# Reshaping an Antibody Fv Against a DUF559 Domain Protein

The target is a DUF559 domain-containing protein from Spiroplasma.

Target sequence: MDSILEEEIYTQLKKHLNGERFEIIPQVKQSGFRIDLGIKDKTTGNFVLLIECDGHTYHSKPMYRARDIWRQSILESNGWKFERISLLQWWKGNQNKVIERVLKKIETLS

Starting antibody, VH then VL: VH: EVQLQQSGTVLARPGTSVKMSCKASGYTFTDNKMHWVKQRPGQGLEWIGSINPFLGRTNYKQKFKGKAKLTAVTSASTAYMEVNSLTNEDSAVYYCTRINNLAVLDYWGQGTLVTVSA VL: DIQMTQTTSSLSASLGDRVTIGCRASQDIEIFLNWYQQKPDGAVRLLIYYADELQSGVPSRFSGSGSGTHFSLTISNLEQEDIGTYFCHQLINFVSTFGSGTKLEIK

A model of the two together, with the target as the first chain:
Amino acid sequence: MDSILEEEIYTQLKKHLNGERFEIIPQVKQSGFRIDLGIKDKTTGNFVLLIECDGHTYHSKPMYRARDIWRQSILESNGWKFERISLLQWWKGNQNKVIERVLKKIETLS
Amino acid sequence: EVQLQQSGTVLARPGTSVKMSCKASGYTFTDNKMHWVKQRPGQGLEWIGSINPFLGRTNYKQKFKGKAKLTAVTSASTAYMEVNSLTNEDSAVYYCTRINNLAVLDYWGQGTLVTVSA
Amino acid sequence: DIQMTQTTSSLSASLGDRVTIGCRASQDIEIFLNWYQQKPDGAVRLLIYYADELQSGVPSRFSGSGSGTHFSLTISNLEQEDIGTYFCHQLINFVSTFGSGTKLEIK
């Protein structure tokens, strides 16, 4: 985990997810890309959801922003499901709503 | 009320180690990470590292890797920092401080003075 | 690492004055800049978080502004209890950094 945002989201998900069924994998390498978090269903061995934690200070240049959008498009076209969580959405927004949204999406996809 | 109570003043000899404590109360200890900050006499605040007591994960400023060791005992709601191979440069006040769920250091301990002298 | 620069190391002002303390980040940190006060006895408290949000229990004469790389803390109607050292701080990644501090004295 490369940021405080990533670690906080990991921590909150670990508190709420069924750890007998789901595993949270940081720094998932998929199709040549690195994804911040992946939710793995232990019963199938497959990832059900990939999660990006957007740190704007990590990528201030427009080129990096465009690259992030492009790589998500590639992975989504191959059937991968994504959630994207921004610094403002998490720290200034409603953290409980973000977690609830993610948990509901995991339930729906699994 | 959140409180962070730090252990008392330490007089230590060069080459030894010191282990100081930070006892937390007024909140669920594993809900928040604990950070440690160094301040030498007449100097500013310098971040040392942090510990996530839920995950057991630590992060250190590069210069303190191998120098400081952060641990926590969740049953005692206490964070610890050990500083090894003490030199005069380690003479400082050391603070523990809690990071809240907004990523802000909202409560600070009173500080532990460590004096290293021959 | 993100460097936090406070170019003014000390500042002397009179009671009732309005003072402004600056802070510059070496990288864009959006609004994620905090201000701390250290009293002469060593006690540290949070004043402002997210550049301009006043912490509970802090007098309204304290205010913050800025975003990106340039930030300021303003104390209006300076009081004797405001003596101390003021630090800016960021914690966006795991490497927390503080400014060098600005010592405020009352003349």

Every structure and every binding outcome here is computed by structure prediction; none has been measured. Residues are numbered sequentially along each chain.

## VH L55G + VL F94L

What happens if Leu55 in CDR-H2 shrinks to glycine while Phe94 in CDR-L3 becomes leucine? The mutant is predicted to bind far worse than the starting design, which remains the running best. In that design, VH Leu55 packs against target Glu7 and Tyr10, and VL Phe94 covers target Asp2, Ser3, Ile4 and Glu7. The mutant's modelled interface is too uncertain to read. A likely reason is lost nonpolar surface, since glycine has no side chain and leucine has no ring, but the pair cannot be separated.

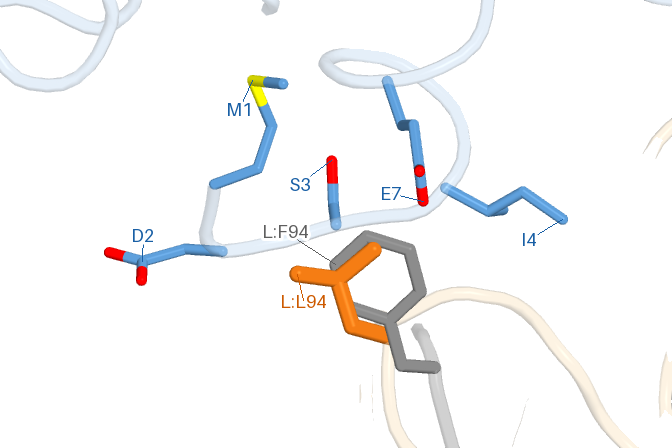
Close-up of VL F94L with target Met1, Asp2, Ser3, Ile4 and Glu7; the old side chain is gray, the new one orange and the target's residues blue. Each close-up shows one of several predicted models, with close polar atoms joined by dashes; a bond that most other predictions lack is treated as absent in the text.

## VL L91Q + N93D

Can CDR-L3 take a more polar residue at 91 and a negative charge at 93? Predicted binding is stronger, so both replacements are carried forward in a new running best. VL Gln91 keeps the packing on target Ile4 that Leu91 had. Asn93 hardly meets the target, whereas Asp93 packs against target His56, where VL Ile2 and Ile92 now also make contact. VH Leu55 loses its contact with Glu7. Aspartate's negative charge may suit a histidine, which can carry a positive one, though the two replacements are not tested apart.

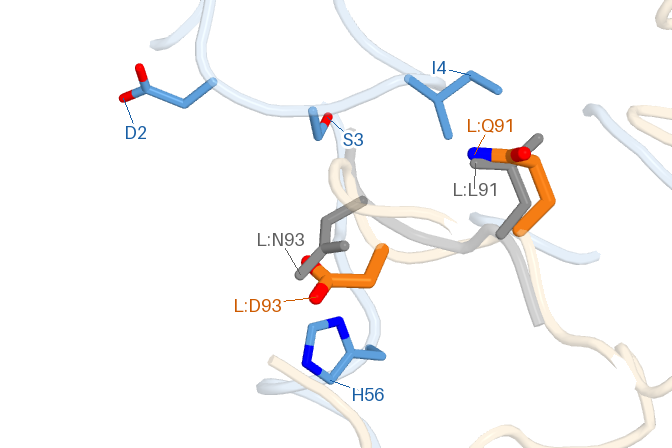
Close-up of VL N93D and L91Q with target Asp2, Ser3, Ile4 and His56.

## VH D31W + VL E30Y

How does the interface respond when two acidic residues, Asp31 in CDR-H1 and Glu30 in CDR-L1, both become large aromatics? The mutant ranks far worse, and the running best stands. There, VH Asp31 forms a salt bridge with target Lys15, and VL Glu30 packs against target His59. No trustworthy contacts emerge for either new side chain. Tryptophan has no charge to offer Lys15, which probably matters, but the tyrosine may share the blame.

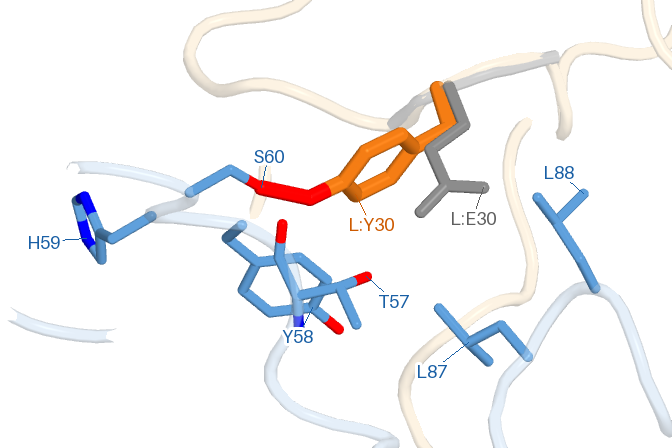
Close-up of VL E30Y with target Thr57, Tyr58, His59, Ser60, Leu87 and Leu88.

## VH F54W + R57L

Within CDR-H2, can Phe54 grow into tryptophan while Arg57 gives up its charge for leucine? The calculation strongly disfavors this mutant, and neither replacement is kept. Phe54 normally packs on target Thr11, Lys14 and Lys15. Arg57 does several jobs: it forms a salt bridge with target Glu7, packs on Met1, and uses its side chain to hydrogen-bond Met1's backbone. Leucine can supply neither the charge nor the hydrogen bond, a plausible cause of the drop, although Trp54 could also contribute.

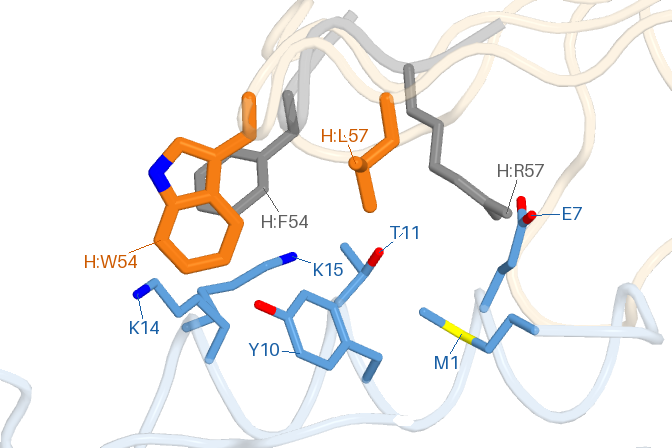
Close-up of VH F54W and R57L with target Met1, Glu7, Tyr10, Thr11, Lys14 and Lys15.

## VH N52R + VL F32W

Is there room for larger side chains at Asn52 in CDR-H2 and Phe32 in CDR-L1? Predicted binding is far weaker, and the running best is unchanged. In it, VH Asn52 hydrogen-bonds target Thr11, while VL Phe32 packs among target Leu87, Leu88 and Trp91. The model gives no dependable placement for the arginine or the tryptophan. Both are bulkier than the residues they replace, so crowding is a reasonable guess, but nothing shows which one does the harm.

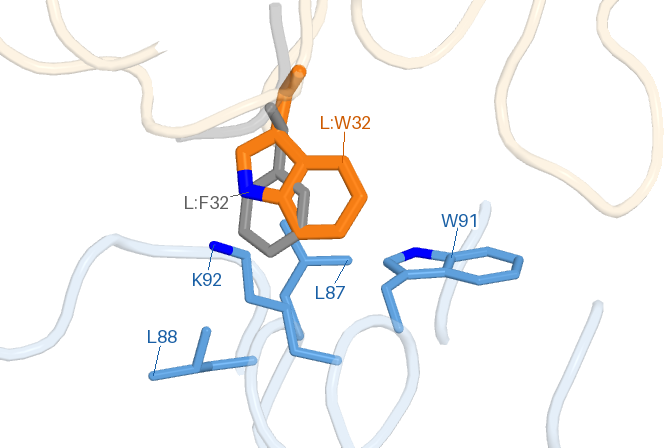
Close-up of VL F32W with target Leu87, Leu88, Trp91 and Lys92.

## VL Q27R + E30L

What if CDR-L1 gains a positive charge at 27 and swaps a negative one for a nonpolar side chain at 30? The mutant ranks about level with the running best, which is retained. Gln27 loses its hydrogen bond to target His56, and Arg27 finds no lasting partner. Leu30 trades Glu30's contact with His59 for packing on target Thr57, Tyr58 and Leu87. Meanwhile VL Ile2 and Ile92 leave His56, and VL Ile31 leaves Leu88. The gains and losses may simply offset one another.

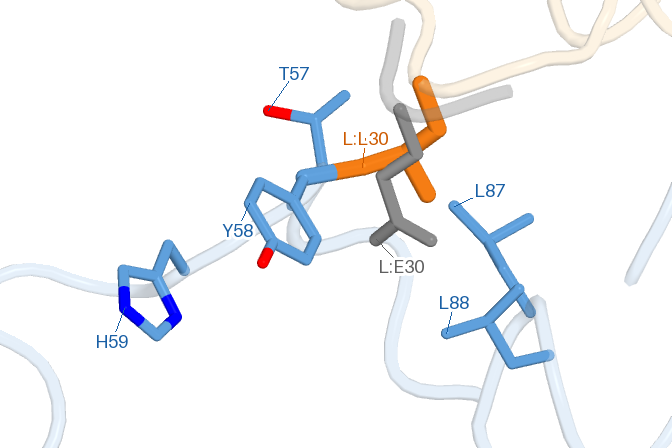
Close-up of VL E30L with target Thr57, Tyr58, His59, Leu87 and Leu88.

## VH K33Y + VL I29F

Could an uncharged aromatic stand in for Lys33 in CDR-H1 while Ile29 in CDR-L1 becomes phenylalanine? This mutant is predicted to bind far worse and is set aside. In the running best, VH Lys33 forms a salt bridge with target Glu7, and VL Ile29 has no steady contact with the target. Neither new residue is placed reliably. The salt bridge is one candidate for what is lost, but Phe29 is another, and the contacts do not decide between them.

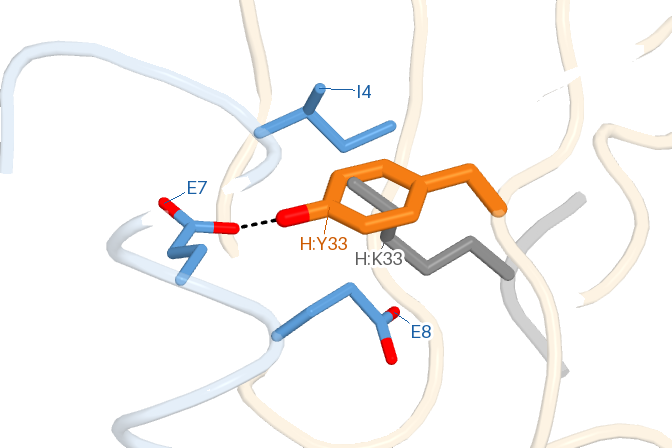
Close-up of VH K33Y with target Ile4, Glu7 and Glu8.

## VL I31M + Y50L

Do flexible nonpolar side chains work at both Ile31 in CDR-L1 and Tyr50 in CDR-L2? The calculation disfavors the mutant, and the running best holds. Met31 keeps Ile31's packing on target Leu88. Tyr50, by contrast, packs on target Trp91 and Lys92 and hydrogen-bonds Trp91's backbone through its side chain; Leu50 only grazes those residues. VH Leu102 gains Trp91, while VL Ile2 and Asp93 lose His56. Leucine lacks both the ring and the hydroxyl of tyrosine, which probably accounts for some of the decline.

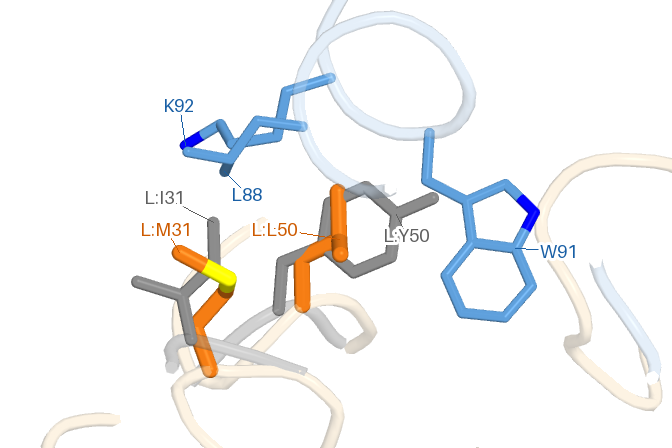
Close-up of VL Y50L and I31M with target Leu88, Trp91 and Lys92.

## VH K33R + VL F94H

If Lys33 in CDR-H1 keeps its positive charge as arginine, and Phe94 in CDR-L3 becomes the more polar histidine, what follows? The mutant ranks far worse, leaving the running best in place. VH Lys33 has its salt bridge with target Glu7, and VL Phe94 packs on target Asp2 and Ser3. Neither replacement settles into a believable position. Loss of charge cannot explain the result at 33, because arginine retains it. Histidine's polarity may hurt at 94, but the contacts do not prove it.

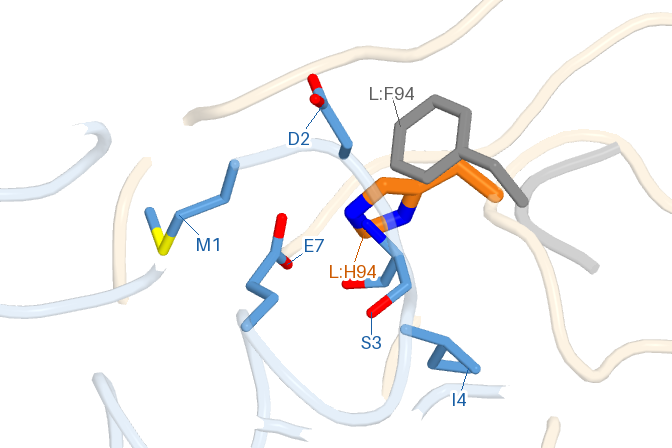
Close-up of VL F94H with target Met1, Asp2, Ser3, Ile4 and Glu7.

## VL D28F + Y50I

What becomes of the light chain when Asp28 in CDR-L1 turns aromatic and Tyr50 in CDR-L2 turns into a branched nonpolar residue? Predicted binding is much weaker, and neither replacement is adopted. VL Asp28 packs on target Ser60, while Tyr50 holds Trp91 and Lys92 by packing and Trp91's backbone by a hydrogen bond. The new contacts cannot be read with confidence. Like leucine, isoleucine has no ring or hydroxyl to replace what tyrosine offers, though Phe28 may add to the damage.

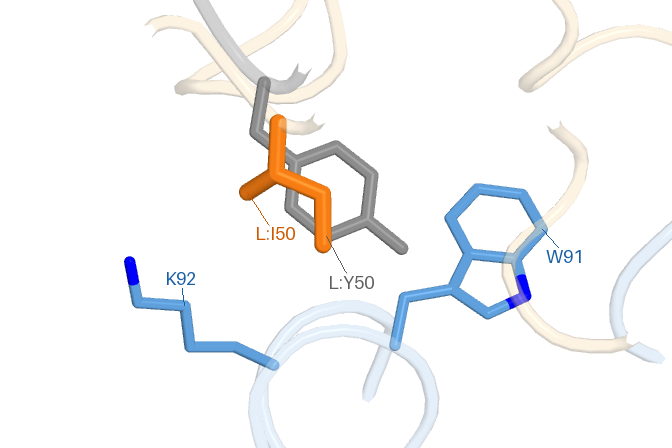
Close-up of VL Y50I with target Trp91 and Lys92.

## VH R57I + VL I31M

Can isoleucine replace Arg57 in CDR-H2, with methionine again at 31 in CDR-L1? The mutant is predicted to bind far worse, so the running best stays. VH Arg57 supplies the salt bridge to target Glu7 and the contacts with Met1; VL Ile31 packs on Leu88. Neither new side chain has a dependable position. Because Met31 kept its Leu88 contact in an earlier mutant, suspicion leans toward the lost arginine charge, without proof.

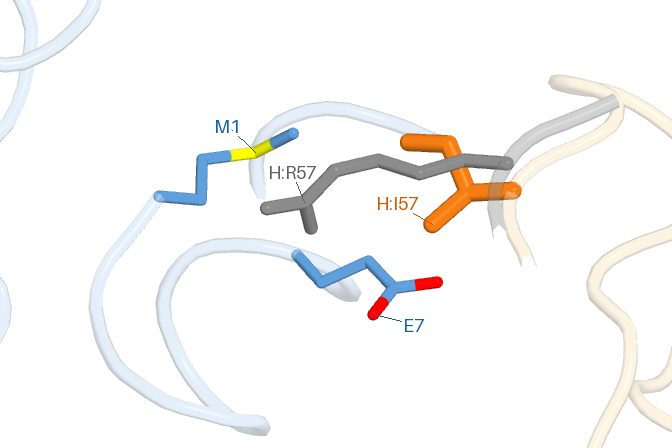
Close-up of VH R57I with target Met1 and Glu7.

## VH L55Y + VL Q91I

How about a large aromatic at Leu55 in CDR-H2, together with a nonpolar residue at Gln91 in CDR-L3? This mutant is heavily disfavored by the calculation, and the running best survives. There, VH Leu55 packs on target Tyr10 and Lys14, and VL Gln91 packs on Ile4. The mutant's interface is not resolved well enough to interpret. Tyrosine's extra bulk may fit poorly at 55, but Ile91 changes at the same time.

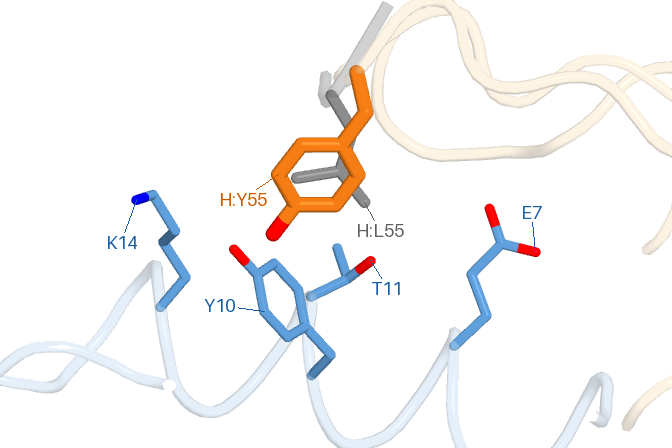
Close-up of VH L55Y with target Glu7, Tyr10, Thr11 and Lys14.

## VH L55I + I99F

What does a subtle change of shape at Leu55 in CDR-H2 do alongside a new aromatic at Ile99 in CDR-H3? The mutant ranks better, and both replacements join the running best. Ile55 packs on target Glu7 and Tyr10, giving up Lys14. Ile99 scarcely meets Ile4, whereas Phe99 packs on target Ile4, Glu8 and Trp91. VH Lys33 adds a salt bridge with Glu8, while VL Ile2 and Asp93 lose His56. Phenylalanine's larger nonpolar surface probably helps beside Ile4 and Trp91, although the share due to Ile55 is unknown.

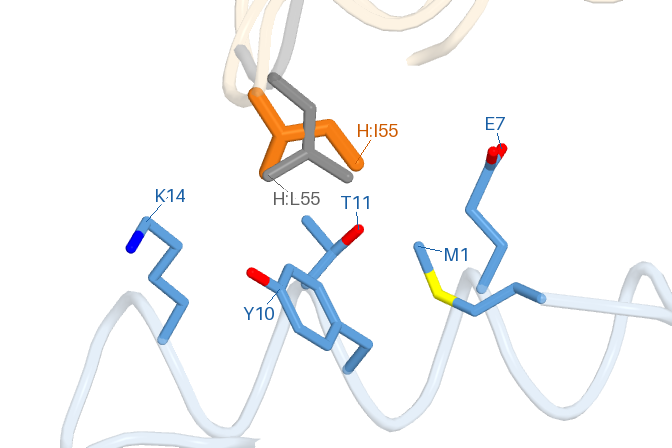
Close-up of VH L55I with target Met1, Glu7, Tyr10, Thr11 and Lys14.

## VH F54I + VL F94I

Do Phe54 in CDR-H2 and Phe94 in CDR-L3 need their rings, or will isoleucine serve at both? Predicted binding is weaker, and both phenylalanines remain. Ile54 keeps target Thr11 and Lys15 but drops Lys14; Ile94 keeps Asp2, Ser3, Ile4 and Glu7 but drops Met1. VL Gln27 gains a hydrogen bond to His56, and VL Ile92 gains a backbone-to-backbone one with Ile4. Against that, VH Asp31 loses its salt bridge with Lys15 and VH Ile55 loses Glu7. The smaller, ringless side chains probably cover less of the target.

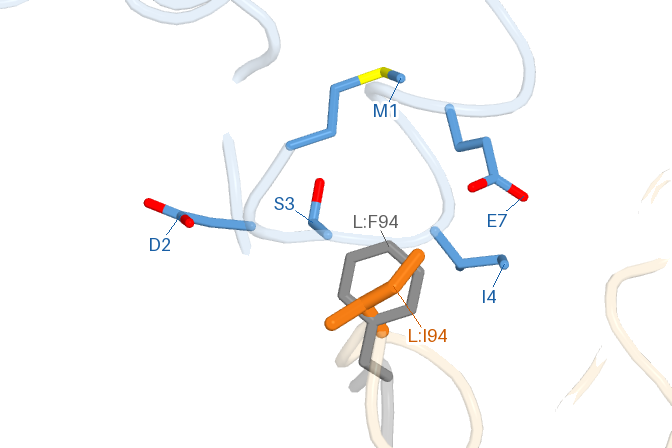
Close-up of VL F94I with target Met1, Asp2, Ser3, Ile4 and Glu7.

## VH K33Y + L102K

With Phe99 now in place, what happens when Lys33 in CDR-H1 becomes tyrosine and Leu102 in CDR-H3 becomes lysine? The mutant is predicted to bind better and becomes the running best, with both replacements carried forward. Lys33's salt bridges with target Glu7 and Glu8 disappear; Tyr33 instead packs on Ile4 and Glu7 and hydrogen-bonds Glu7. Position 102 barely meets Trp91 before or after. VH Arg57 adds packing on Glu7, while Phe99 loses Glu8. Tyrosine can combine nonpolar and polar contact, which may suit this spot. Why K33Y fares differently here than beside VL I29F is not settled by the contacts.

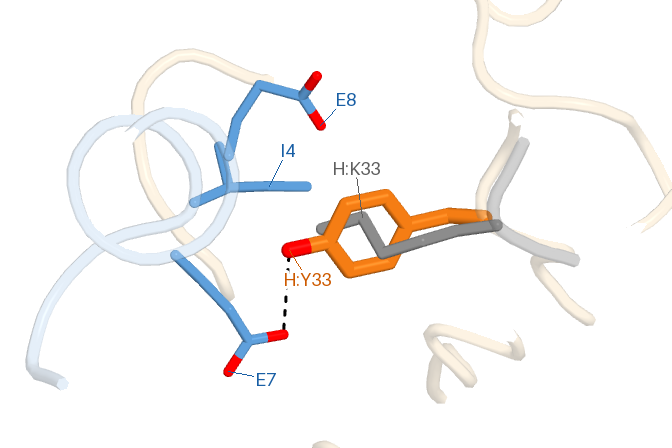
Close-up of VH K33Y with target Ile4, Glu7 and Glu8.

## The design that results

The last running best is the overall best, predicted to bind far better than the starting antibody, with moderate confidence in its modelled interface. It carries VH K33Y + L55I + I99F + L102K and VL L91Q + N93D.

Final antibody, VH then VL: VH: EVQLQQSGTVLARPGTSVKMSCKASGYTFTDNYMHWVKQRPGQGLEWIGSINPFIGRTNYKQKFKGKAKLTAVTSASTAYMEVNSLTNEDSAVYYCTRFNNKAVLDYWGQGTLVTVSA VL: DIQMTQTTSSLSASLGDRVTIGCRASQDIEIFLNWYQQKPDGAVRLLIYYADELQSGVPSRFSGSGSGTHFSLTISNLEQEDIGTYFCHQQIDFVSTFGSGTKLEIK

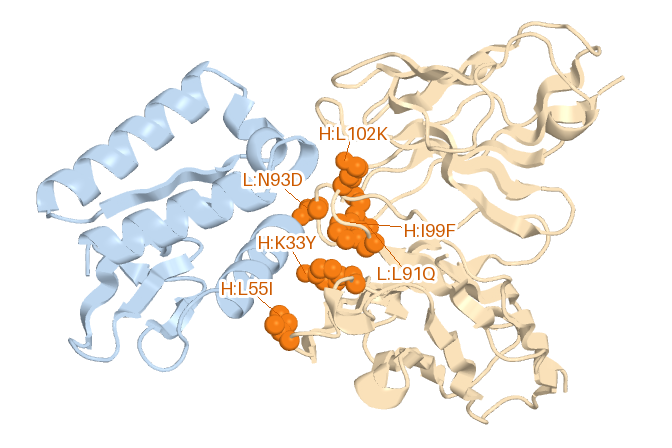
The whole final complex, with the target pale blue, the binder pale orange and the side chains that differ from the start shown as orange spheres.

## What this target wants from a binder

The predictions favor aromatic side chains over the target's nonpolar surface. VL Phe94 serves the Asp2 to Glu7 stretch, and leucine, histidine and isoleucine all appear there in weaker mutants. VL Tyr50 serves Trp91 and Lys92, where leucine and isoleucine fare no better. VL Phe32 and VH Phe54 also look worth keeping, and VH Phe99 arrives with a gain.

Charge matters at the edges. VH Arg57 faces Glu7, and both nonpolar substitutes coincide with large losses. VH Asp31 pairs with Lys15. At VH 33, tyrosine is favored in the final setting but not in the earlier one, so its value may depend on its surroundings.

At VH 55, a mid-sized nonpolar residue is favored; glycine and tyrosine both sit in much weaker mutants. VL Gln91 and Asp93 help as a pair, though Asp93's contact with His56 does not persist.

The predictions advise against stripping charge from VH 57, removing rings from VL 50 or 94, or enlarging VH 52 and VL 32. Nearly all of this rests on paired replacements, so each lesson is a lead to test singly.